Biochemist: The target is a bacterial plasmid stabilization system protein, possibly a single domain of it. The site spans a strand, nearby helical surface and a loop.

Target sequence: MKYQLTFTQSAELDLAYFETSVRRVIVDAIKKYLTVDANVPTKRRKQLRENELAPWELRVGIYRVFYEFENETIVKIVSIGYKDHNDLYIQGEKVEL

Starting minibinder: QRRRKRGANLYVVRVRNKRTGEITYIIALVYRDENGESNVYFKNSDTPEVPEEFAPLDDVPEDPEFLPFLRIFLYLLLGDDPDIEYSVEFRN

Modelled complex:
Amino acid sequence: MKYQLTFTQSAELDLAYFETSVRRVIVDAIKKYLTVDANVPTKRRKQLRENELAPWELRVGIYRVFYEFENETIVKIVSIGYKDHNDLYIQGEKVEL
Amino acid sequence: QRRRKRGANLYVVRVRNKRTGEITYIIALVYRDENGESNVYFKNSDTPEVPEEFAPLDDVPEDPEFLPFLRIFLYLLLGDDPDIEYSVEFRN
Repeated sequence: MKYQLTFTQSAELDLAYFETSVRRVIVDAIKKYLTVDANVPTKRRKQLRENELAPWELRVGIYRVFYEFENETIVKIVSIGYKDHNDLYIQGEKVEL
Repeated sequence: QRRRKRGANLYVVRVRNKRTGEITYIIALVYRDENGESNVYFKNSDTPEVPEEFAPLDDVPEDPEFLPFLRIFLYLLLGDDPDIEYSVEFRN
């Protein structure tokens, strides 16, 4: 299943938190893993229990991309963060799922 | 596909790799979602032609917040690669 991508302003701000080399890694992974079969769970793509961020996550090393389906053909990137030990951070602030 | 949005601005971005001479395009529709947050719906293309699914539902003036939002998005997407240059055209 092929998907088009949308980015929210919130996700844009989350992405801007990272240095350029990290942003490239994250964006490349989004384009590689979320434009095809984003609705198929894998080692990298996980469906999450109900929470206030998003129903899905993409894992990119320590980085986490939170996404949802706007419809059958659009993946919406809603938040981007990183894990430090077991804690999730978005824009440097700890977030509880 | 029902991808057309009310109040949206359509942009065609021409991306040129200065080292190779290759030209590609990003077709971008910038809009406000149901929460009032700006979003960009985009696709890469080999041509500047706008697909029907990107045509806005209405012909509205350019929102002054959308181009700055799009330019930051493009900077984040394309990086600061010295071989890449691009231009943005408002198409509504």

Structural biologist: Every structure, gain, loss and tie here is a computational estimate, not a measurement. Each design is compared with the reference, the best so far.

Biochemist: S38, in the binder's third strand, makes a backbone hydrogen bond with target Q9. Is S38L beneficial, detrimental or neutral?

Structural biologist: Beneficial, by prediction, and it becomes the reference. Leucine keeps that bond and also rests against Q9, probably burying surface that serine cannot reach. Binder Y31 and V40 gain hydrogen bonds to target T6.

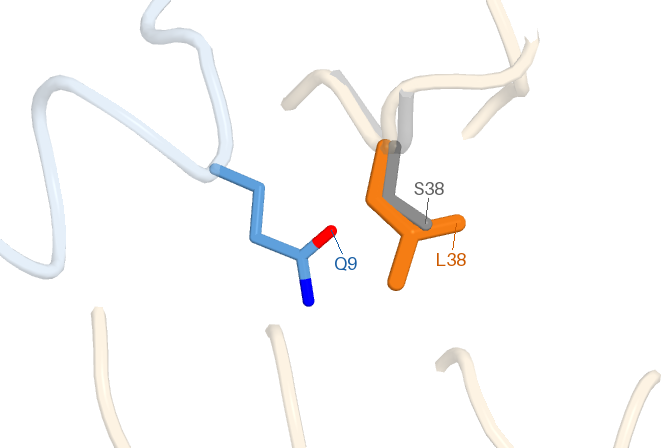
S38L beside target Q9, with the old side chain gray, the new one orange and target residues blue. The close-ups each come from a single predicted structure, whose polar contacts are dashed; the discussion ignores those that don't recur across predictions.

Biochemist: Along that strand, binder N44 only grazes target K31. How does N44E affect recognition?

Structural biologist: Predicted recognition improves, so the change stays. Glutamate forms a salt bridge with K31, and pairing those opposite charges likely explains the gain.

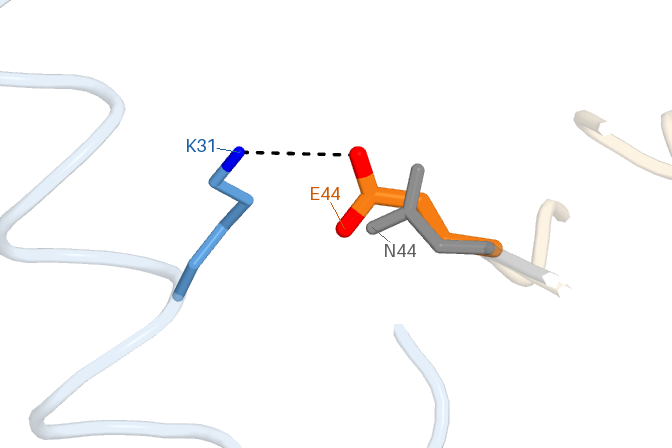
N44E beside target K31.

Biochemist: Binder Y41, on the same strand, lies against target Q4, T6 and I74. What happens to affinity with Y41T?

Structural biologist: Predicted affinity rises, giving a new reference. Threonine trades that packing for a hydrogen bond to T6. Binder N39 now meets target T6, and binder E53 and F54 reach target Q4, though some hydrogen bonds elsewhere disappear. A small, strand-favoring residue may let its neighbors settle closer.

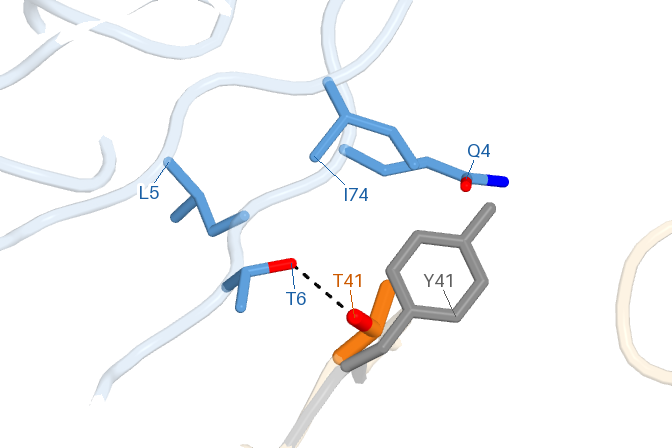
Y41T with target Q4, L5, T6 and I74.

Biochemist: Binder loop residue K5 forms a salt bridge with target E70. True or false: K5Y would outperform the reference.

Structural biologist: False, the two tie in the predictions, and lysine stays. Tyrosine loses the bridge and merely brushes target I74, suggesting that this charge pair contributes little.

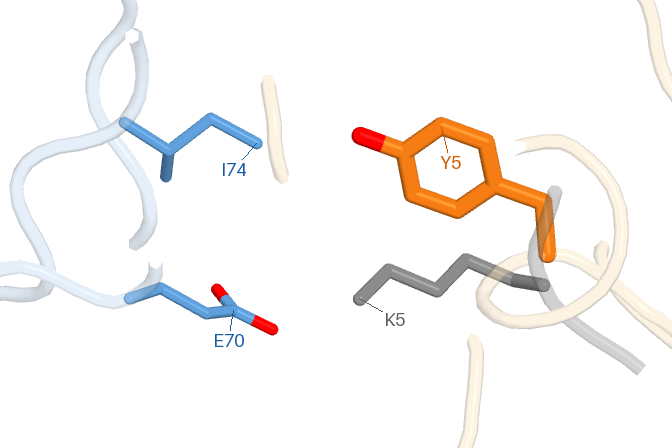
K5Y with target E70 and I74.

Biochemist: Is K5R, replacing that same bridging lysine, harmful or helpful?

Structural biologist: Neither; it is computed to be roughly neutral, and the reference stands. Arginine keeps the positive charge and the bridge to target E70, apparently doing the same job.

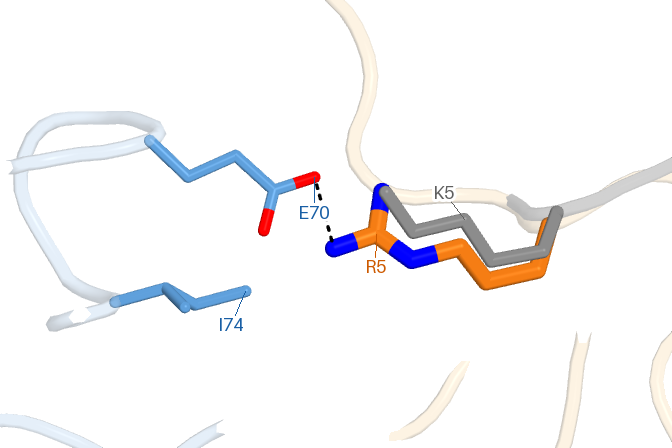
K5R with target E70 and I74.

Biochemist: Binder V40 pairs its strand backbone with target F7, while I72, in the binder's helix, touches target E12. Which label fits V40W with I72Y?

Structural biologist: Detrimental, in the predictions, so neither is kept. Tryptophan adds packing on F7, tyrosine touches target E12 and A16, and the binder's helix gains other contacts. The extra bulk may strain the fit, but this design cannot assign blame.

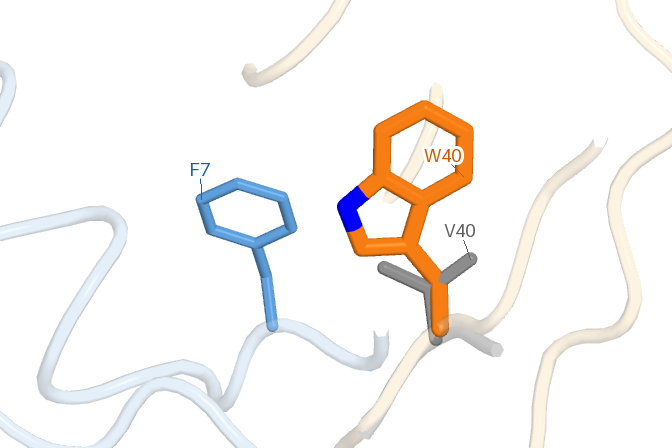
V40W beside target F7.

Biochemist: In the reference, binder loop residue R3 has no stable contact, and binder I72 still touches target E12. What do R3V and I72R together do to recognition?

Structural biologist: Modelled recognition improves, and both join the reference. Valine nestles against target Q4 and I74, while arginine only skims target Q9 and E12. Binder R2 gains a backbone hydrogen bond to target N71, though binder E53 and F73 each lose a hydrogen bond. A better seated loop is plausible, but neither change is tested alone.

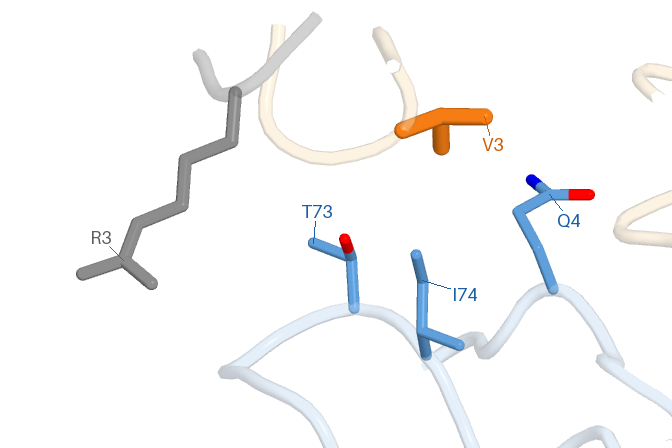
R3V with target Q4, T73 and I74, the old binder laid onto the new pose.

Biochemist: Besides that backbone bond, binder R2 makes a salt bridge with target E72. What does R2F do to affinity?

Structural biologist: Computed affinity holds steady, so arginine remains. Phenylalanine keeps the backbone bond and leans on target N71, perhaps offsetting the lost bridge.

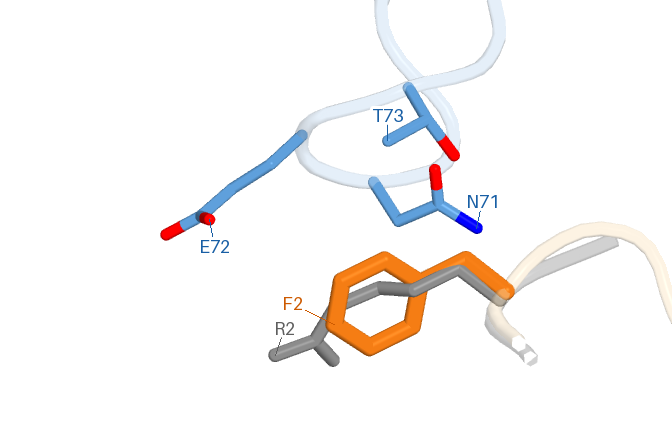
R2F with target N71, E72 and T73.

Biochemist: In the binder's third strand, L38 pairs with and touches target Q9. Binder F42 pairs with target L5 and contacts L5 and F7. True or false: L38P with F42Y would beat the reference.

Structural biologist: False, it is predicted to underperform and is dropped. Those contacts persist, and binder R72 even gains a salt bridge to target E12, so contacts don't explain it. Proline might strain the strand, or tyrosine's hydroxyl might suit the nonpolar patch poorly.

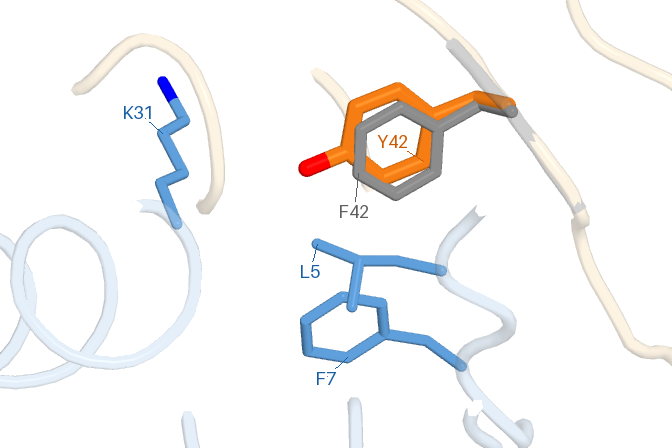
F42Y with target L5, F7 and K31.

Biochemist: Binder V40 meets target F7 through its backbone. Does V40F alone help or harm the complex?

Structural biologist: It is predicted to harm it, so valine stays. The ring adds contact with F7, and binder R72 and F73 gain contacts with target E12. Since the tryptophan design also loses, I suspect this position accommodates large rings badly.

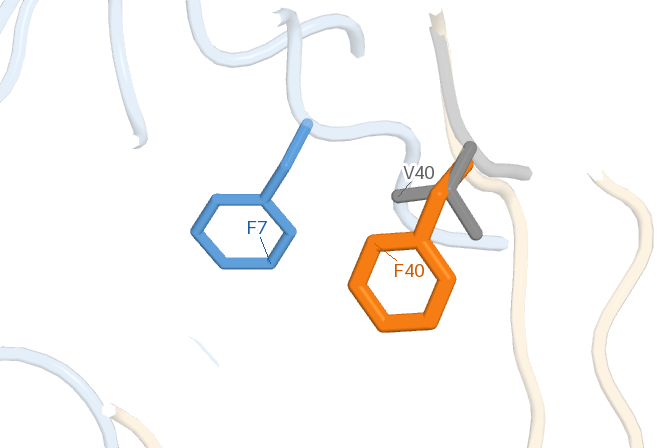
V40F beside target F7.

Biochemist: L76, in the binder's helix, sits among target E12, L15, A16 and R23. How would you label L76W?

Structural biologist: Detrimental, as modelled, and it is not kept. Tryptophan touches the same residues, and binder E37 and L77 gain packing, so no lost contact explains it. The rigid ring may fit this helical surface less comfortably.

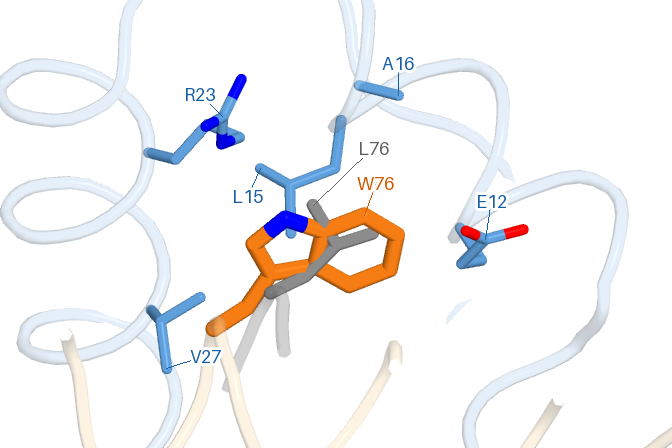
L76W with target E12, L15, A16, R23 and V27.

Biochemist: Binder loop residue D81 hardly reaches target R24. Can you explain how D81E affects recognition?

Structural biologist: Predicted recognition looks essentially the same, leaving the reference in place. The longer glutamate forms a salt bridge with R24, but competition from water and lost flexibility may cancel the benefit.

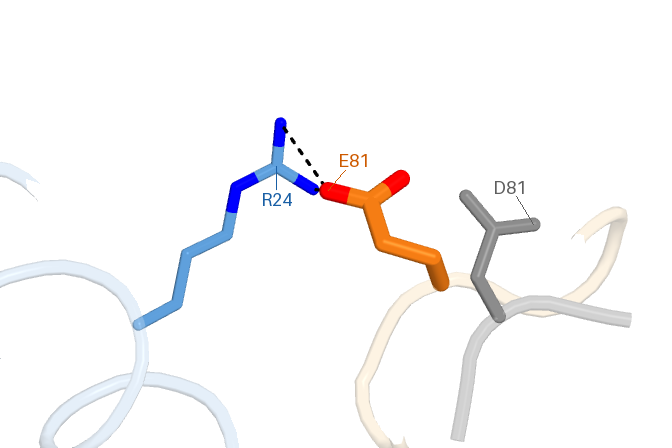
D81E beside target R24.

Biochemist: In the binder's third strand, E37 touches target Q9 and hydrogen bonds to the backbone of Q9 and S10. Binder E44 lies against target K31 and bridges to it. Where does affinity go with E37D plus E44F?

Structural biologist: It is expected to hold steady, and neither is adopted. Aspartate has no lasting contact, phenylalanine keeps only the packing on K31, and binder D33 loses its bridge to target K76. Ring packing may substitute for the charge pair, though the paired changes obscure this.

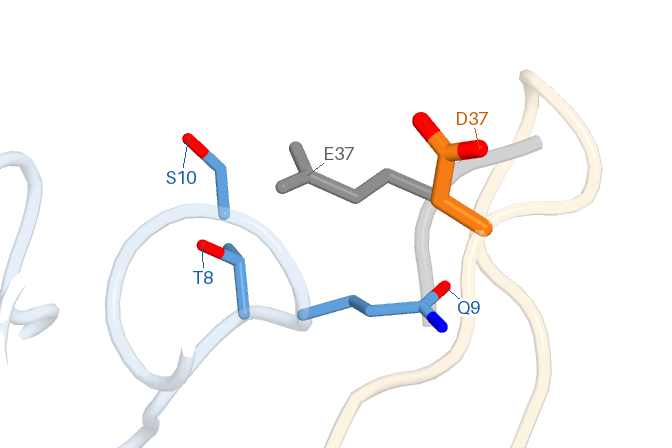
E37D with target T8, Q9 and S10.

Biochemist: Binder E37 has those same contacts, and R72 in the binder's helix skims target Q9 and E12. True or false: E37Q with R72N would outperform the reference.

Structural biologist: False, a tie is predicted, so the reference holds. Glutamine preserves glutamate's contacts, suggesting they need no charge. Asparagine hydrogen bonds to target E12, while binder L76 loses touch with target L15, possibly an even trade.

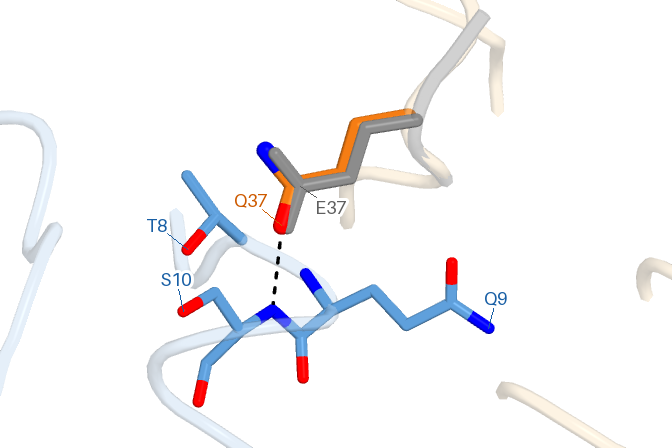
E37Q with target T8, Q9 and S10.

Biochemist: Back to binder L76, against target E12, L15, A16 and R23. Is L76K harmful or helpful?

Structural biologist: Neither, by computation, and leucine stays. Lysine retains the packing and adds a salt bridge to E12. Its flexible hydrocarbon stem probably stands in for leucine in a way tryptophan cannot.

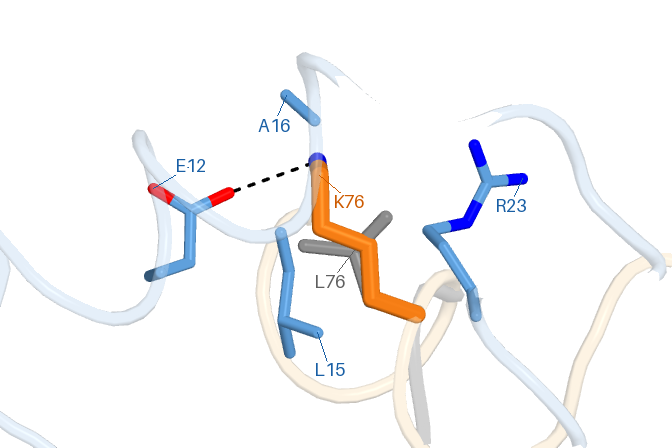
L76K with target E12, L15, A16 and R23.

Biochemist: V15, in the binder's first strand, has no consistent target contact, and K43, in its third, just brushes target Q4. Choose a label for V15I with K43E.

Structural biologist: Neutral, as predicted, so neither carries forward. Isoleucine still makes no stable contact, while glutamate touches and hydrogen bonds to Q4. Losses elsewhere, including binder D33's bridge to target K76, may balance the gains.

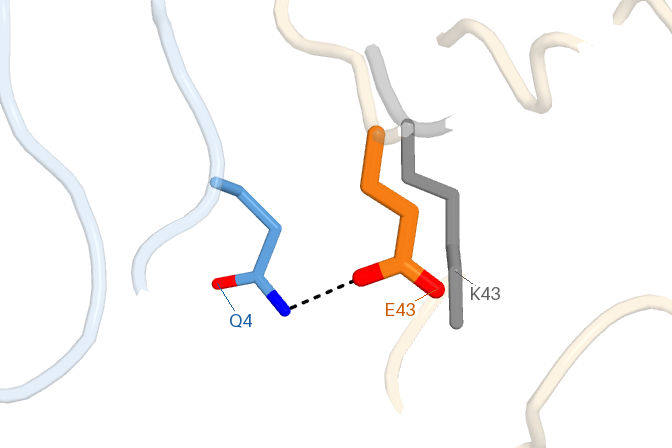
K43E beside target Q4.

Biochemist: Binder V40 pairs with target F7, and binder loop residue D80 touches target T20 and bridges to target R24. How does recognition respond to V40F with D80E?

Structural biologist: Predicted recognition suffers, and both are dropped. Phenylalanine again lies against F7, while glutamate loses the bridge and scarcely reaches T20. V40F loses on its own, so the effect of D80E is unclear.

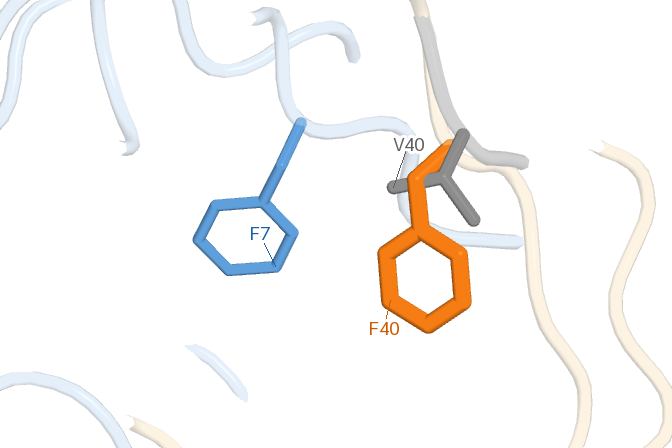
V40F beside target F7.

Biochemist: Which design is best overall?

Structural biologist: The one carrying R3V, S38L, Y41T, N44E and I72R. It ranks far above the start in the predictions, with a confidently modelled interface.

Its sequence: QRVRKRGANLYVVRVRNKRTGEITYIIALVYRDENGELNVTFKESDTPEVPEEFAPLDDVPEDPEFLPFLRRFLYLLLGDDPDIEYSVEFRN

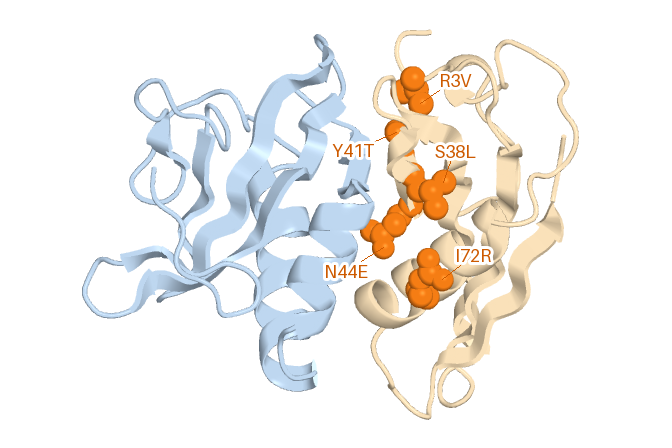
The whole final complex, with the target pale blue, the binder pale orange and side chains that differ from the start as orange spheres.

Biochemist: What does this target want from a binder?

Structural biologist: The predictions favor a strand whose positions 38, 40 and 42 pair with the backbone of target Q9, F7 and L5. Along it they favor leucine at 38, compact valine at 40, hydrogen-bonding threonine at 41 and glutamate at 44 facing target K31, with phenylalanine retained at 42.

Around that strand, binder F69 and F73 supply aromatic packing, and position 76 suits leucine or lysine against the target's helix. Binder V3, favored together with R72, covers target Q4 and I74, while binder D80 pairs with target R24. Binder positions 2, 5, 37 and 81 appear tolerant.

The predictions disfavor large rings at binder positions 40 and 76, and proline at 38 combined with tyrosine at 42, even when those designs add contacts.